Mutating a nanobody against a bacterial four helix bundle protein

The target is a bacterial four helix bundle protein: MISDLRKRGDKMNQSDLKDRTKSFALRIIRLSAALPKSREADILGRQLLRSGTSIGANYREALRASSKRHFISTLEICLREGDETIYWLELLADSEIFTQKKLSNLIDECNQLVAILTATVKSAKSNNTKSPANRQTKS

Starting nanobody, numbered sequentially along the chain: QLQLVESGGGLVQAGGSLRLSCTASGSRYPMGWFRQGPGKEREFVASISAKGGWTYYVDSVKGRFTISRDNAKNTLYLQMNSLKSEDTAVYYCAAGRFTLMRRVDHWGKGTRVTVSS

Computed backbone of the complex, before any changes:
């Protein structure tokens, strides 16, 4: 019984992240639809749409990976898309196209998704720790 | 090449305050602070965008630490208030391409902070 609850929890966590990344993409789409008509907004909106919707798309691809290496490399793509998405959102506020207050909750959710995916990559890599060369730093 | 030099570390009593500084020698980048406590892995503390308009914090320091920068002086700051013993660490200045600091391109040498009870 206890093991069944843990397995359900693990499934719900993966399903939760699939749903969260999709919900995030829908919020990005709604934000993009609210952009004013201007060349700057059009260009930034296209970049934001691509990167913001790609997080979930690549996450779903990672869940179908054929190997651990493919899983890790595809999650790394999710992370790069998250970094980029934050940058486009920062630019929308810095250029005064949207207010920082309007964007703060969306930026916070993206940051949380990046944090979760970073932890996932770390966990996957820890089962593959036979490469000593990357651990030279003594801070 | 970008060089990062930290200062301001030291010994401070719990509940006290300390301000760290990091002087950069070159181009303006997003910057941040990381720390490594005894027997622990290096962890993210805070970051700030290149122009200073965006800041991010690890949850354990929110409300206690404030990151800021003075771009005229190429200097990054970390104001640390309400210090706790778990804040004892070597603090590192970092620079990278994106404000989240998921990947760091340049590291400082570190400055030690010791919080005594």
């Amino acid at each position: 019984m206890i093991s069944d609850l843990r397995k359900r929890g693990d499934k719900m966590n993966q399903s939760d992240l699939k749903d969260r990344t999709k919900s995030f993409a829908l919020r990005i789409i709604r934000l993009s639809a609210a952009l004013p008509k201007s060349r700057e907004a059009d260009i930034l909106g296209r970049q934001l749409l691509r990167s913001g919707t790609s997080i979930g798309a690549n996450y779903r691809e990672a869940l179908r990976a054929s190997s651990k290496r493919h899983f890790i490399s595809t999650l790394e793509i999710c992370l790069r898309e998250g970094d980029e998405t934050i940058y486009w959102l920062e630019l929308l506020a810095d250029s005064e196209i949207f207010t920082q207050k309007k964007l703060s909750n969306l930026i916070d959710e993206c940051n949380q998704l990046v944090a979760i995916l970073t932890a996932t990559v770390k966990s996957a890599k820890s089962n593959n720790t036979k490469s000593p060369a990357n651990r030279q730093t003594k801070s | 090449q970008l060089q990062l030099v930290e200062s301001g570390g030291g010994l401070v009593q719990a509940g006290g305050s300390l301000r760290l500084s990091c002087t950069a020698s070159g181009s303006r980048y997003p910057m941040g602070w990381f720390r490594q406590g005894p027997g622990k892995e290096r962890e993210f503390v805070a970051s700030i965008s290149a122009k200073g308009g965006w800041t991010y914090y690890v949850d354990s320091v929110k409300g206690r630490f404030t990151i800021s920068r003075d771009n005229a002086k190429n200097t990054l700051y970390l104001q640390m208030n309400s210090l706790k013993s778990e804040d004892t660490a070597v603090y590192y200045c970092a620079a990278g391409r994106f404000t989240l600091m998921r990947r760091v391109d340049h590291w400082g040498k570190g400055t030690r902070v010791t919080v005594s009870s």

Every structure and outcome here is a computed prediction, with no laboratory measurement behind it.

1. The starting nanobody is our working design. Its Trp54 rests against the target's Glu90, Ala93, Gln100 and Ile107 and hydrogen bonds to Asp94. Would tyrosine in place of Trp54 disrupt binding? Prediction: Yes, severely. The mutant has no reliable placement on the target. Tyrosine is also aromatic, but its smaller ring may be unable to cover this patch while reaching Asp94.

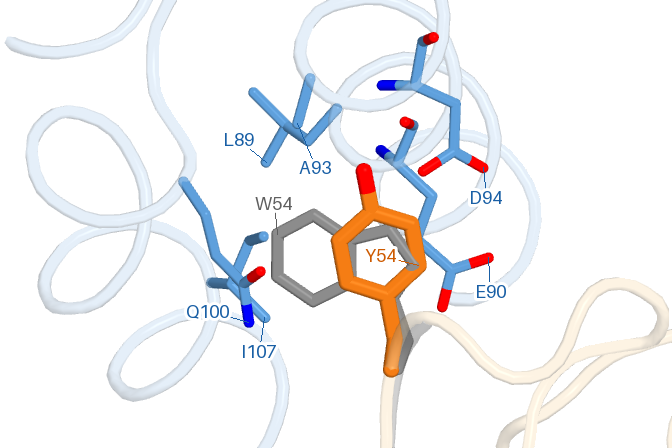
Tyrosine in place of Trp54, laid onto the earlier pose, with the old side chain gray, the new one orange and target residues including Glu90 and Asp94 blue. These views use one predicted model apiece and draw its polar contacts as dashes; the text goes by what most predictions agree on, which may be fewer bonds.

2. Besides Trp54's contacts, the binder's Phe98 leans on target Asp83 and Tyr87, while its Arg97 and Asp105 make no lasting contact. How does binding shift, if at all, with isoleucine in place of Trp54, serine in place of Arg97, leucine in place of Phe98 and glutamate in place of Asp105? Prediction: It hardly shifts, and the working design stays. The nanobody repositions, with Ile54 on target Glu90, Ala93 and Gln100, and Leu98 on target Ile86 and Tyr87. The binder's Ser49 and Gly53 backbone now hydrogen bond to target Asp94, perhaps offsetting losses such as binder Tyr56's bond to target Glu90.

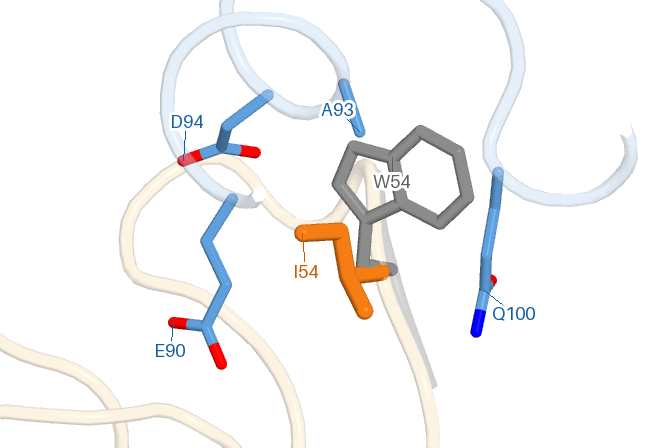
Isoleucine in place of Trp54 near target Glu90, Ala93 and Gln100, with the old binder laid onto the new pose.

3. Would arginine in place of Phe98, the binder ring lying against target Asp83 and Tyr87, hurt how the nanobody sticks? Prediction: No, it should help, and this mutant becomes the working design. The pose adjusts, and Arg98 keeps both neighbours while adding a salt bridge to Asp83. Its long stem probably supplies the packing while its positive tip complements the acid.

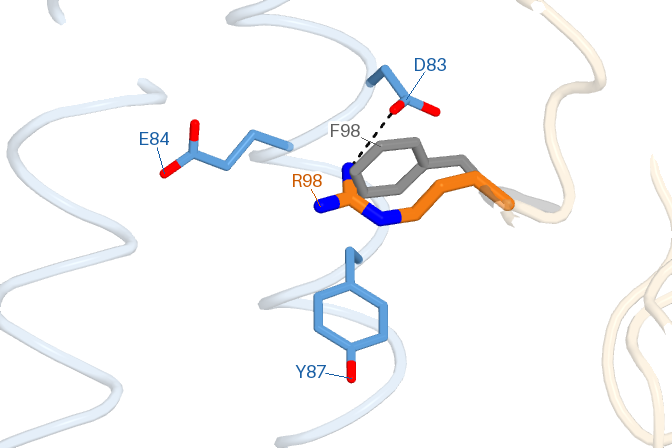
Arginine in place of Phe98 beside target Asp83, Glu84 and Tyr87.

4. The binder's Ala50 has no regular partner, whereas its Trp54 spans the target from Glu90 to Ile107. Is binding preserved with threonine in place of Ala50 and leucine in place of Trp54? Prediction: No, it is greatly reduced. No dependable pose emerges. Leucine's inability to hydrogen bond to target Asp94 is a plausible cause, though this pair does not separate the mutations.

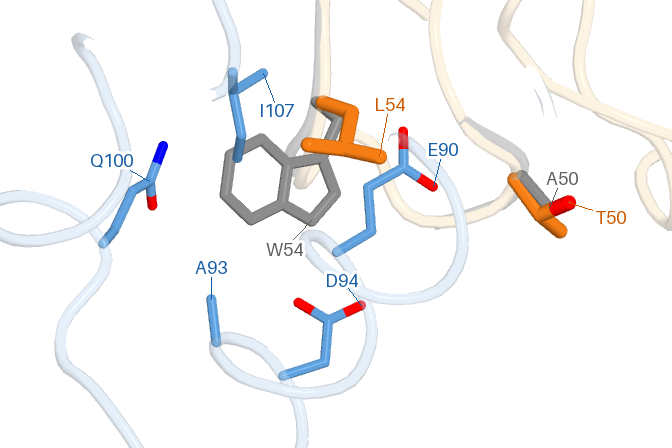
Leucine in place of Trp54 and threonine in place of Ala50, laid onto the earlier pose near target Glu90 and Asp94.

5. The binder's Leu100 sits on target Ile86 and Val114, its Arg98 pairs with Asp83, and its Trp54 bonds to Asp94. What would you anticipate from glycine in place of Ala50, tyrosine in place of Trp54, phenylalanine in place of Arg98 and threonine in place of Leu100? Prediction: A steep decline in binding. The docking becomes uncertain, possibly because several contact points change together.

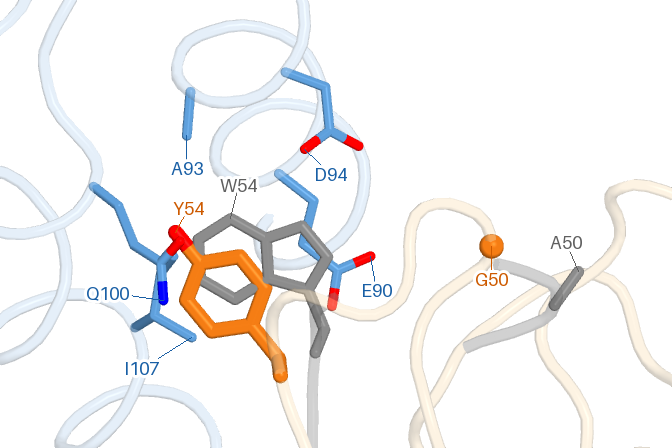
Tyrosine in place of Trp54 and glycine in place of Ala50, with target Glu90, Asp94 and Ile107.

6. Would leucine in place of Trp54 alone, at the binder's contact with target Glu90, Ala93, Asp94, Gln100 and Ile107, disrupt binding? Prediction: Yes, badly. The nanobody finds no convincing position, so this mutation suffices to explain mutant 4. With its neighbours unchanged, leucine likely leaves part of the patch uncovered and Asp94 without a partner.

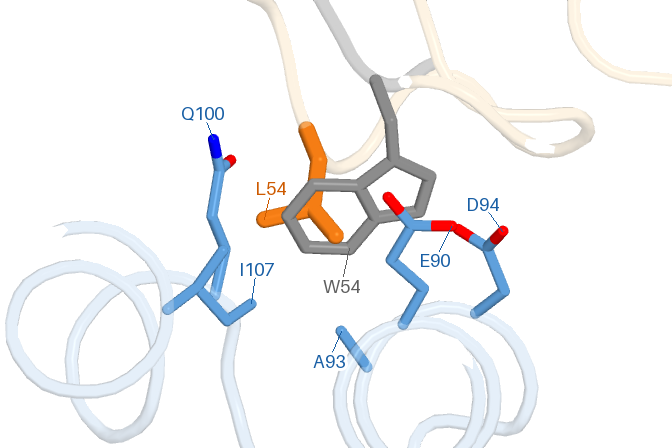
Leucine in place of Trp54 among target Glu90, Ala93, Asp94, Gln100 and Ile107.

7. Return to the binder's unengaged Ala50 and its contacts with target Asp94, Asp83 and Ile86. How does binding shift with tryptophan in place of Ala50, tyrosine in place of both Trp54 and Arg98, and threonine in place of Leu100? Prediction: It shifts downward. The drop is milder than for mutant 5, but with no trustworthy pose, contacts cannot explain why.

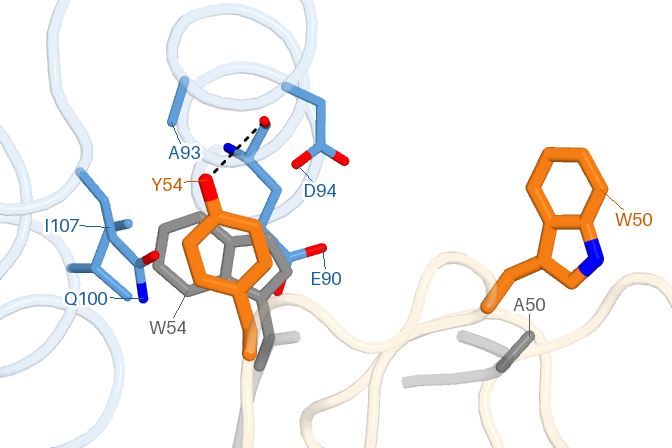
Tyrosine in place of Trp54 and tryptophan in place of Ala50, with target Ala93, Asp94 and Gln100.

8. The binder's Tyr56 hydrogen bonds to target Glu90 and touches Ile86, Ile107 and Asn111, sharing partners with binder Trp54 and Leu100. Would asparagine in place of Trp54, lysine in place of Tyr56, tyrosine in place of the salt-bridging Arg98 and arginine in place of Leu100 hurt binding? Prediction: Yes, a great deal. No clear arrangement results. Trading large nonpolar surfaces for polar and charged groups probably removes much of the packing.

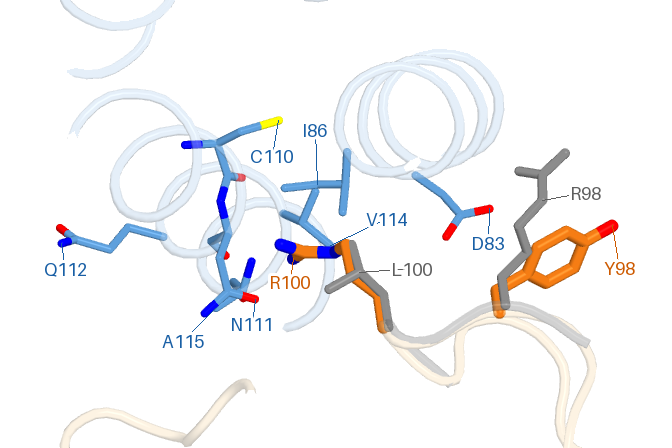
Arginine in place of Leu100 and tyrosine in place of Arg98, laid onto the earlier pose near target Asp83, Ile86 and Val114.

9. The binder's Trp54, Arg98, Thr99 and Arg102 meet target Asp94, Asp83, Glu90 and Leu79, respectively. Is binding preserved with aspartate in place of Trp54, lysine in place of Arg98, asparagine in place of Thr99 and serine in place of Arg102? Prediction: No, it falls sharply. The pose is unresolved. Repulsion between the new aspartate and the target's Glu90 and Asp94 is one possible contributor.

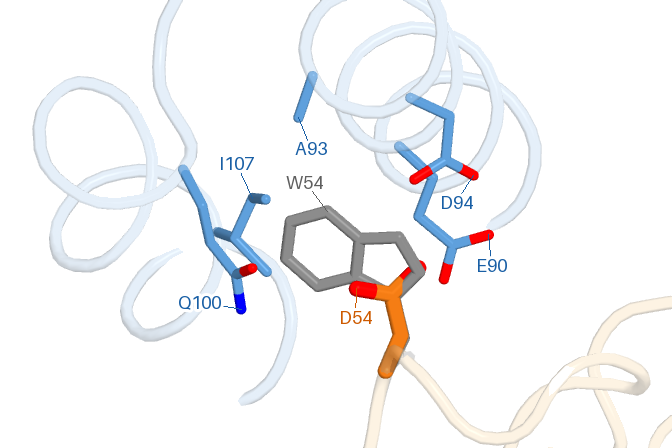
Aspartate in place of Trp54, laid onto the earlier pose near target Glu90, Ala93 and Asp94.

10. If you tried only arginine in place of Leu100, the binder side chain resting on target Ile86 and Val114, what would you expect? Prediction: A large decline in binding. The mutant cannot be placed with confidence. Arginine suits position 98, beside an acid, but here it probably brings a charge against nonpolar side chains that cannot compensate for the water it sheds.

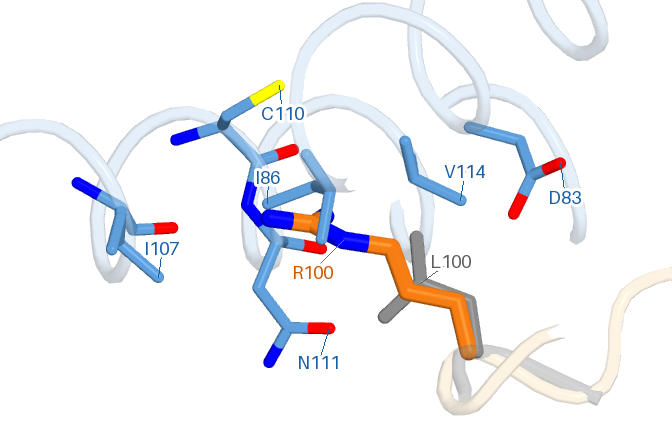
Arginine in place of Leu100, laid onto the earlier pose near target Ile86, Asn111 and Val114.

11. The binder's Trp54, Tyr56 and Thr99 all meet target Glu90, and its Arg102 touches Leu79. Would phenylalanine in place of Trp54, asparagine in place of Tyr56, aspartate in place of Thr99 and lysine in place of Arg102 disrupt binding? Prediction: Yes, heavily. No settled complex appears. Phenylalanine's ring offers target Asp94 no hydrogen bond, and the new aspartate may repel Glu90, but neither effect is isolated.

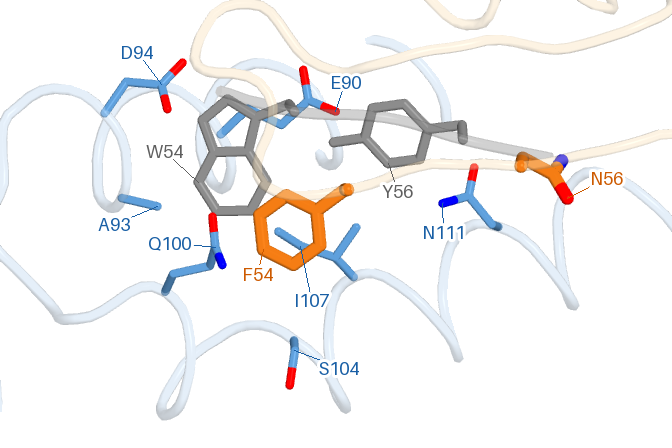
Phenylalanine in place of Trp54 and asparagine in place of Tyr56, with target Glu90, Asp94 and Asn111.

12. The binder's Tyr56 and Leu100 share target Ile86, while its Arg98 and Arg102 reach Asp83 and Leu79. How does binding shift with lysine in place of both Tyr56 and Arg98, tyrosine in place of Leu100 and serine in place of Arg102? Prediction: It shifts far downward. The placement is doubtful even with Trp54 intact, suggesting that the tryptophan cannot hold the interface alone.

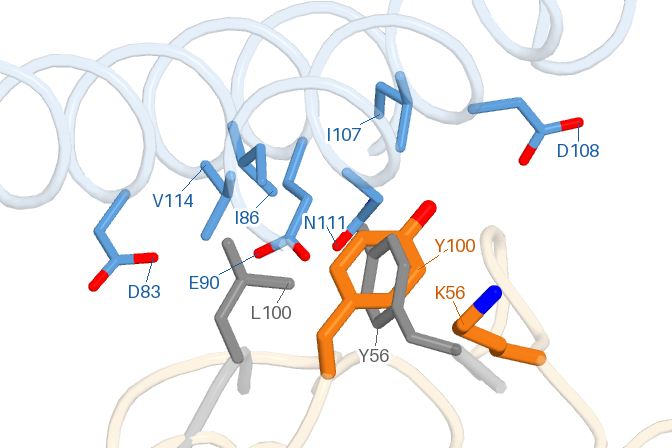
Tyrosine in place of Leu100 and lysine in place of Tyr56, with target Ile86, Glu90 and Val114.

13. Neither Ala50 nor Asp105 of the binder consistently touches the target. Would threonine in place of Ala50 and glutamate in place of Asp105 hurt how it sticks? Prediction: No, they should help, and both join Arg98 in the working design. The pose moves, yet neither new residue gains a steady partner, so direct contacts do not explain the gain.

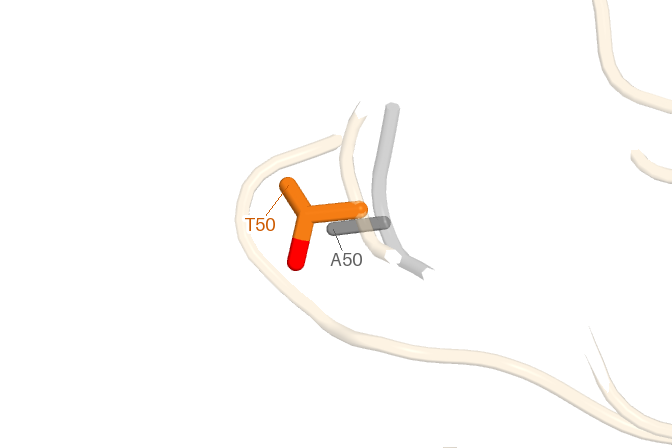
Threonine in place of Ala50, with no target residue close enough to draw.

14. The binder's Lys51 has no stable contact, while its Trp54, Arg98 and Leu100 still meet target Asp94, Asp83 and Ile86. Is binding preserved with leucine in place of Lys51, tyrosine in place of both Trp54 and Arg98, and threonine in place of Leu100? Prediction: No, it is much reduced. There is no credible pose. As in mutants 5 and 7, disturbing these anchors together is the likely cost.

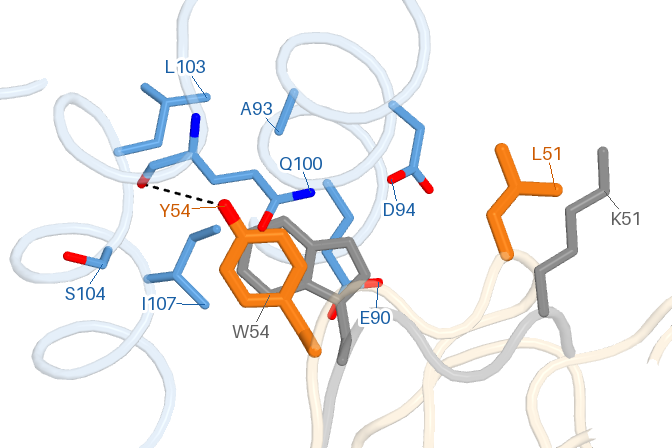
Tyrosine in place of Trp54 and leucine in place of Lys51, with target Asp94, Gln100 and Ile107.

15. The binder's Trp54 and Tyr56 hydrogen bond to target Asp94 and Glu90, respectively. What would you anticipate from phenylalanine in place of Trp54 and threonine in place of Tyr56? Prediction: A major decline in binding. Phe54 slides toward target Leu103 and Ser104, and Thr56 bonds to target Asn111. Binder Thr99 loses target Glu90, and binder Leu100 leaves Ile86 and Val114. These losses apparently outweigh a salt bridge gained between binder Arg102 and target Asp83.

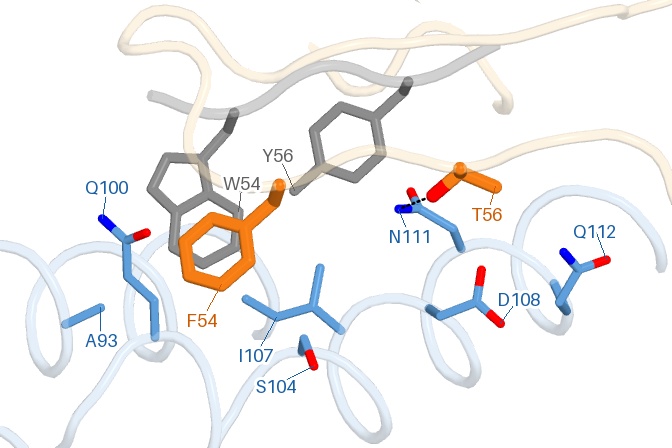
Phenylalanine in place of Trp54 and threonine in place of Tyr56, with target Ala93, Ser104 and Asn111.

16. The binder's Arg98 lies against target Tyr87 and pairs with Asp83. Would leucine in place of Arg98 disrupt binding? Prediction: Yes, drastically. The mutant has no well-defined pose. Leucine cannot form the salt bridge, which this arrangement seems to need when nothing else changes.

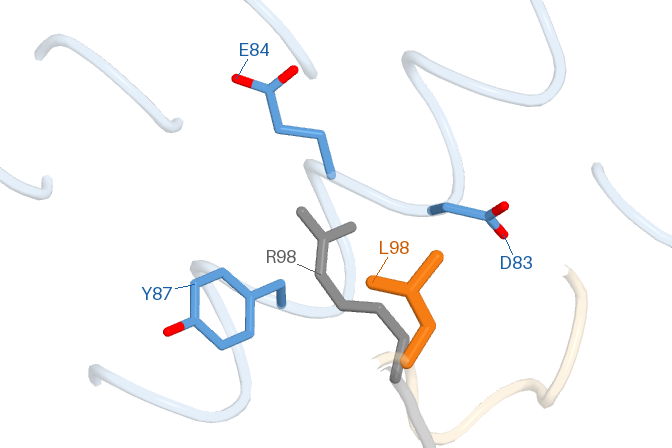
Leucine in place of Arg98 beside target Asp83, Glu84 and Tyr87.

17. The binder's Arg102 now forms a salt bridge with target Glu76 and touches Leu79 and Asp83. Its Gly53 grazes target Gln100, its Tyr56 bonds to Glu90, and its Leu100 covers Ile86 and Val114. How does binding shift with alanine in place of Gly53, aspartate in place of Tyr56, valine in place of Leu100 and glutamate in place of Arg102? Prediction: It drops steeply. No reliable docking remains, plausibly because the added acids face an already acidic surface.

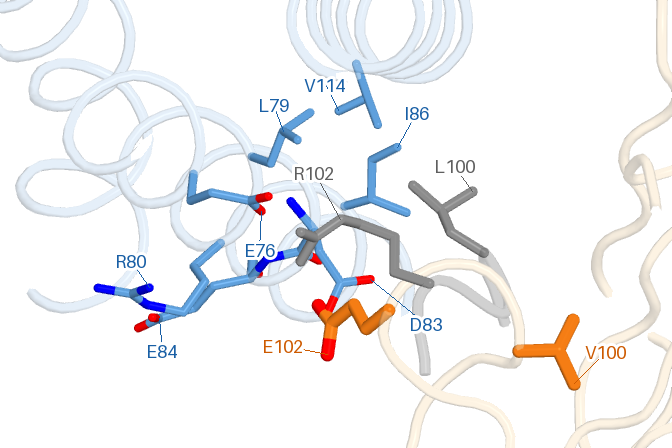
Glutamate in place of Arg102 and valine in place of Leu100, laid onto the earlier pose near target Glu76, Asp83 and Ile86.

18. The binder's Gly53 only brushes target Gln100 and its Arg97 has no steady partner, while its Trp54 and Arg98 hold Asp94 and Asp83. Would methionine in place of Gly53, leucine in place of both Trp54 and Arg98, and serine in place of Arg97 hurt binding? Prediction: No, they should help, and this becomes the working design. In a shifted pose, Met53 lies on target Ala93, Asp94 and Glu96, Leu54 on target Glu90, Ala93 and Gln100, and Leu98 on target Asp83, Ile86, Tyr87 and Glu90. The binder's Ser97 makes only glancing contact and its Tyr56 lets go, but its Ser49 and the backbones of Thr50, Lys51 and Met53 hydrogen bond to target Asp94. Each leucine is harmful alone in earlier mutants, so the gain probably depends on this joint rearrangement, which resembles that of mutant 2.

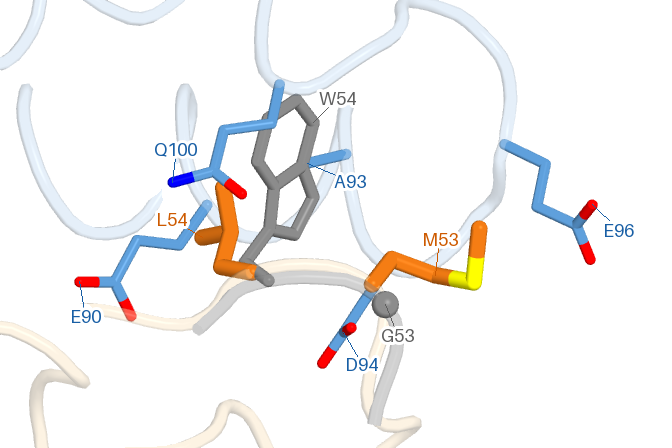
Leucine in place of Trp54 and methionine in place of Gly53 near target Ala93, Asp94 and Glu96, with the old binder laid onto the new pose.

Mutant 18 is the best design overall and is predicted to bind far better than the start. It carries the new residues Thr50, Met53, Leu54, Ser97, Leu98 and Glu105.

Final sequence: QLQLVESGGGLVQAGGSLRLSCTASGSRYPMGWFRQGPGKEREFVASISTKGMLTYYVDSVKGRFTISRDNAKNTLYLQMNSLKSEDTAVYYCAAGSLTLMRRVEHWGKGTRVTVSS

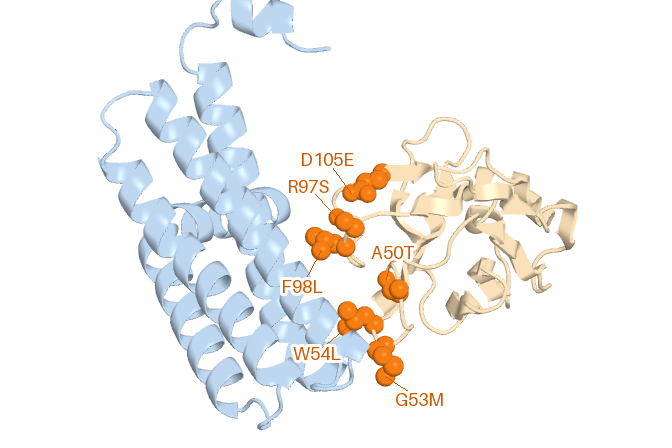
The whole final complex, with the target pale blue, the binder pale orange and side chains that differ from the start as orange spheres.

The predictions favor a binder that gives the target's acids polar partners while laying nonpolar side chains along its helices. Target Asp94 appears to need hydrogen bonds, either from binder Trp54 or from Ser49 and the neighbouring backbone, with Met53 and Leu54 packing alongside. Binder position 98 does best as arginine in the first arrangement, where Tyr56 also bonds to target Glu90, and works as leucine, accompanied by Ser97, in the second. The favored designs all keep threonine at 99 to bond with target Glu90, leucine at 100 to cover target Ile86, and arginine at 102, which ends up paired with target Asp83.

The predictions argue against new acids facing this surface, arginine at binder position 100, and removing the bond to target Asp94 or Asp83 without compensating contacts. They favor treating binder positions 53, 54, 97 and 98 as a set, since a side chain that fails alone can fit once the pose changes.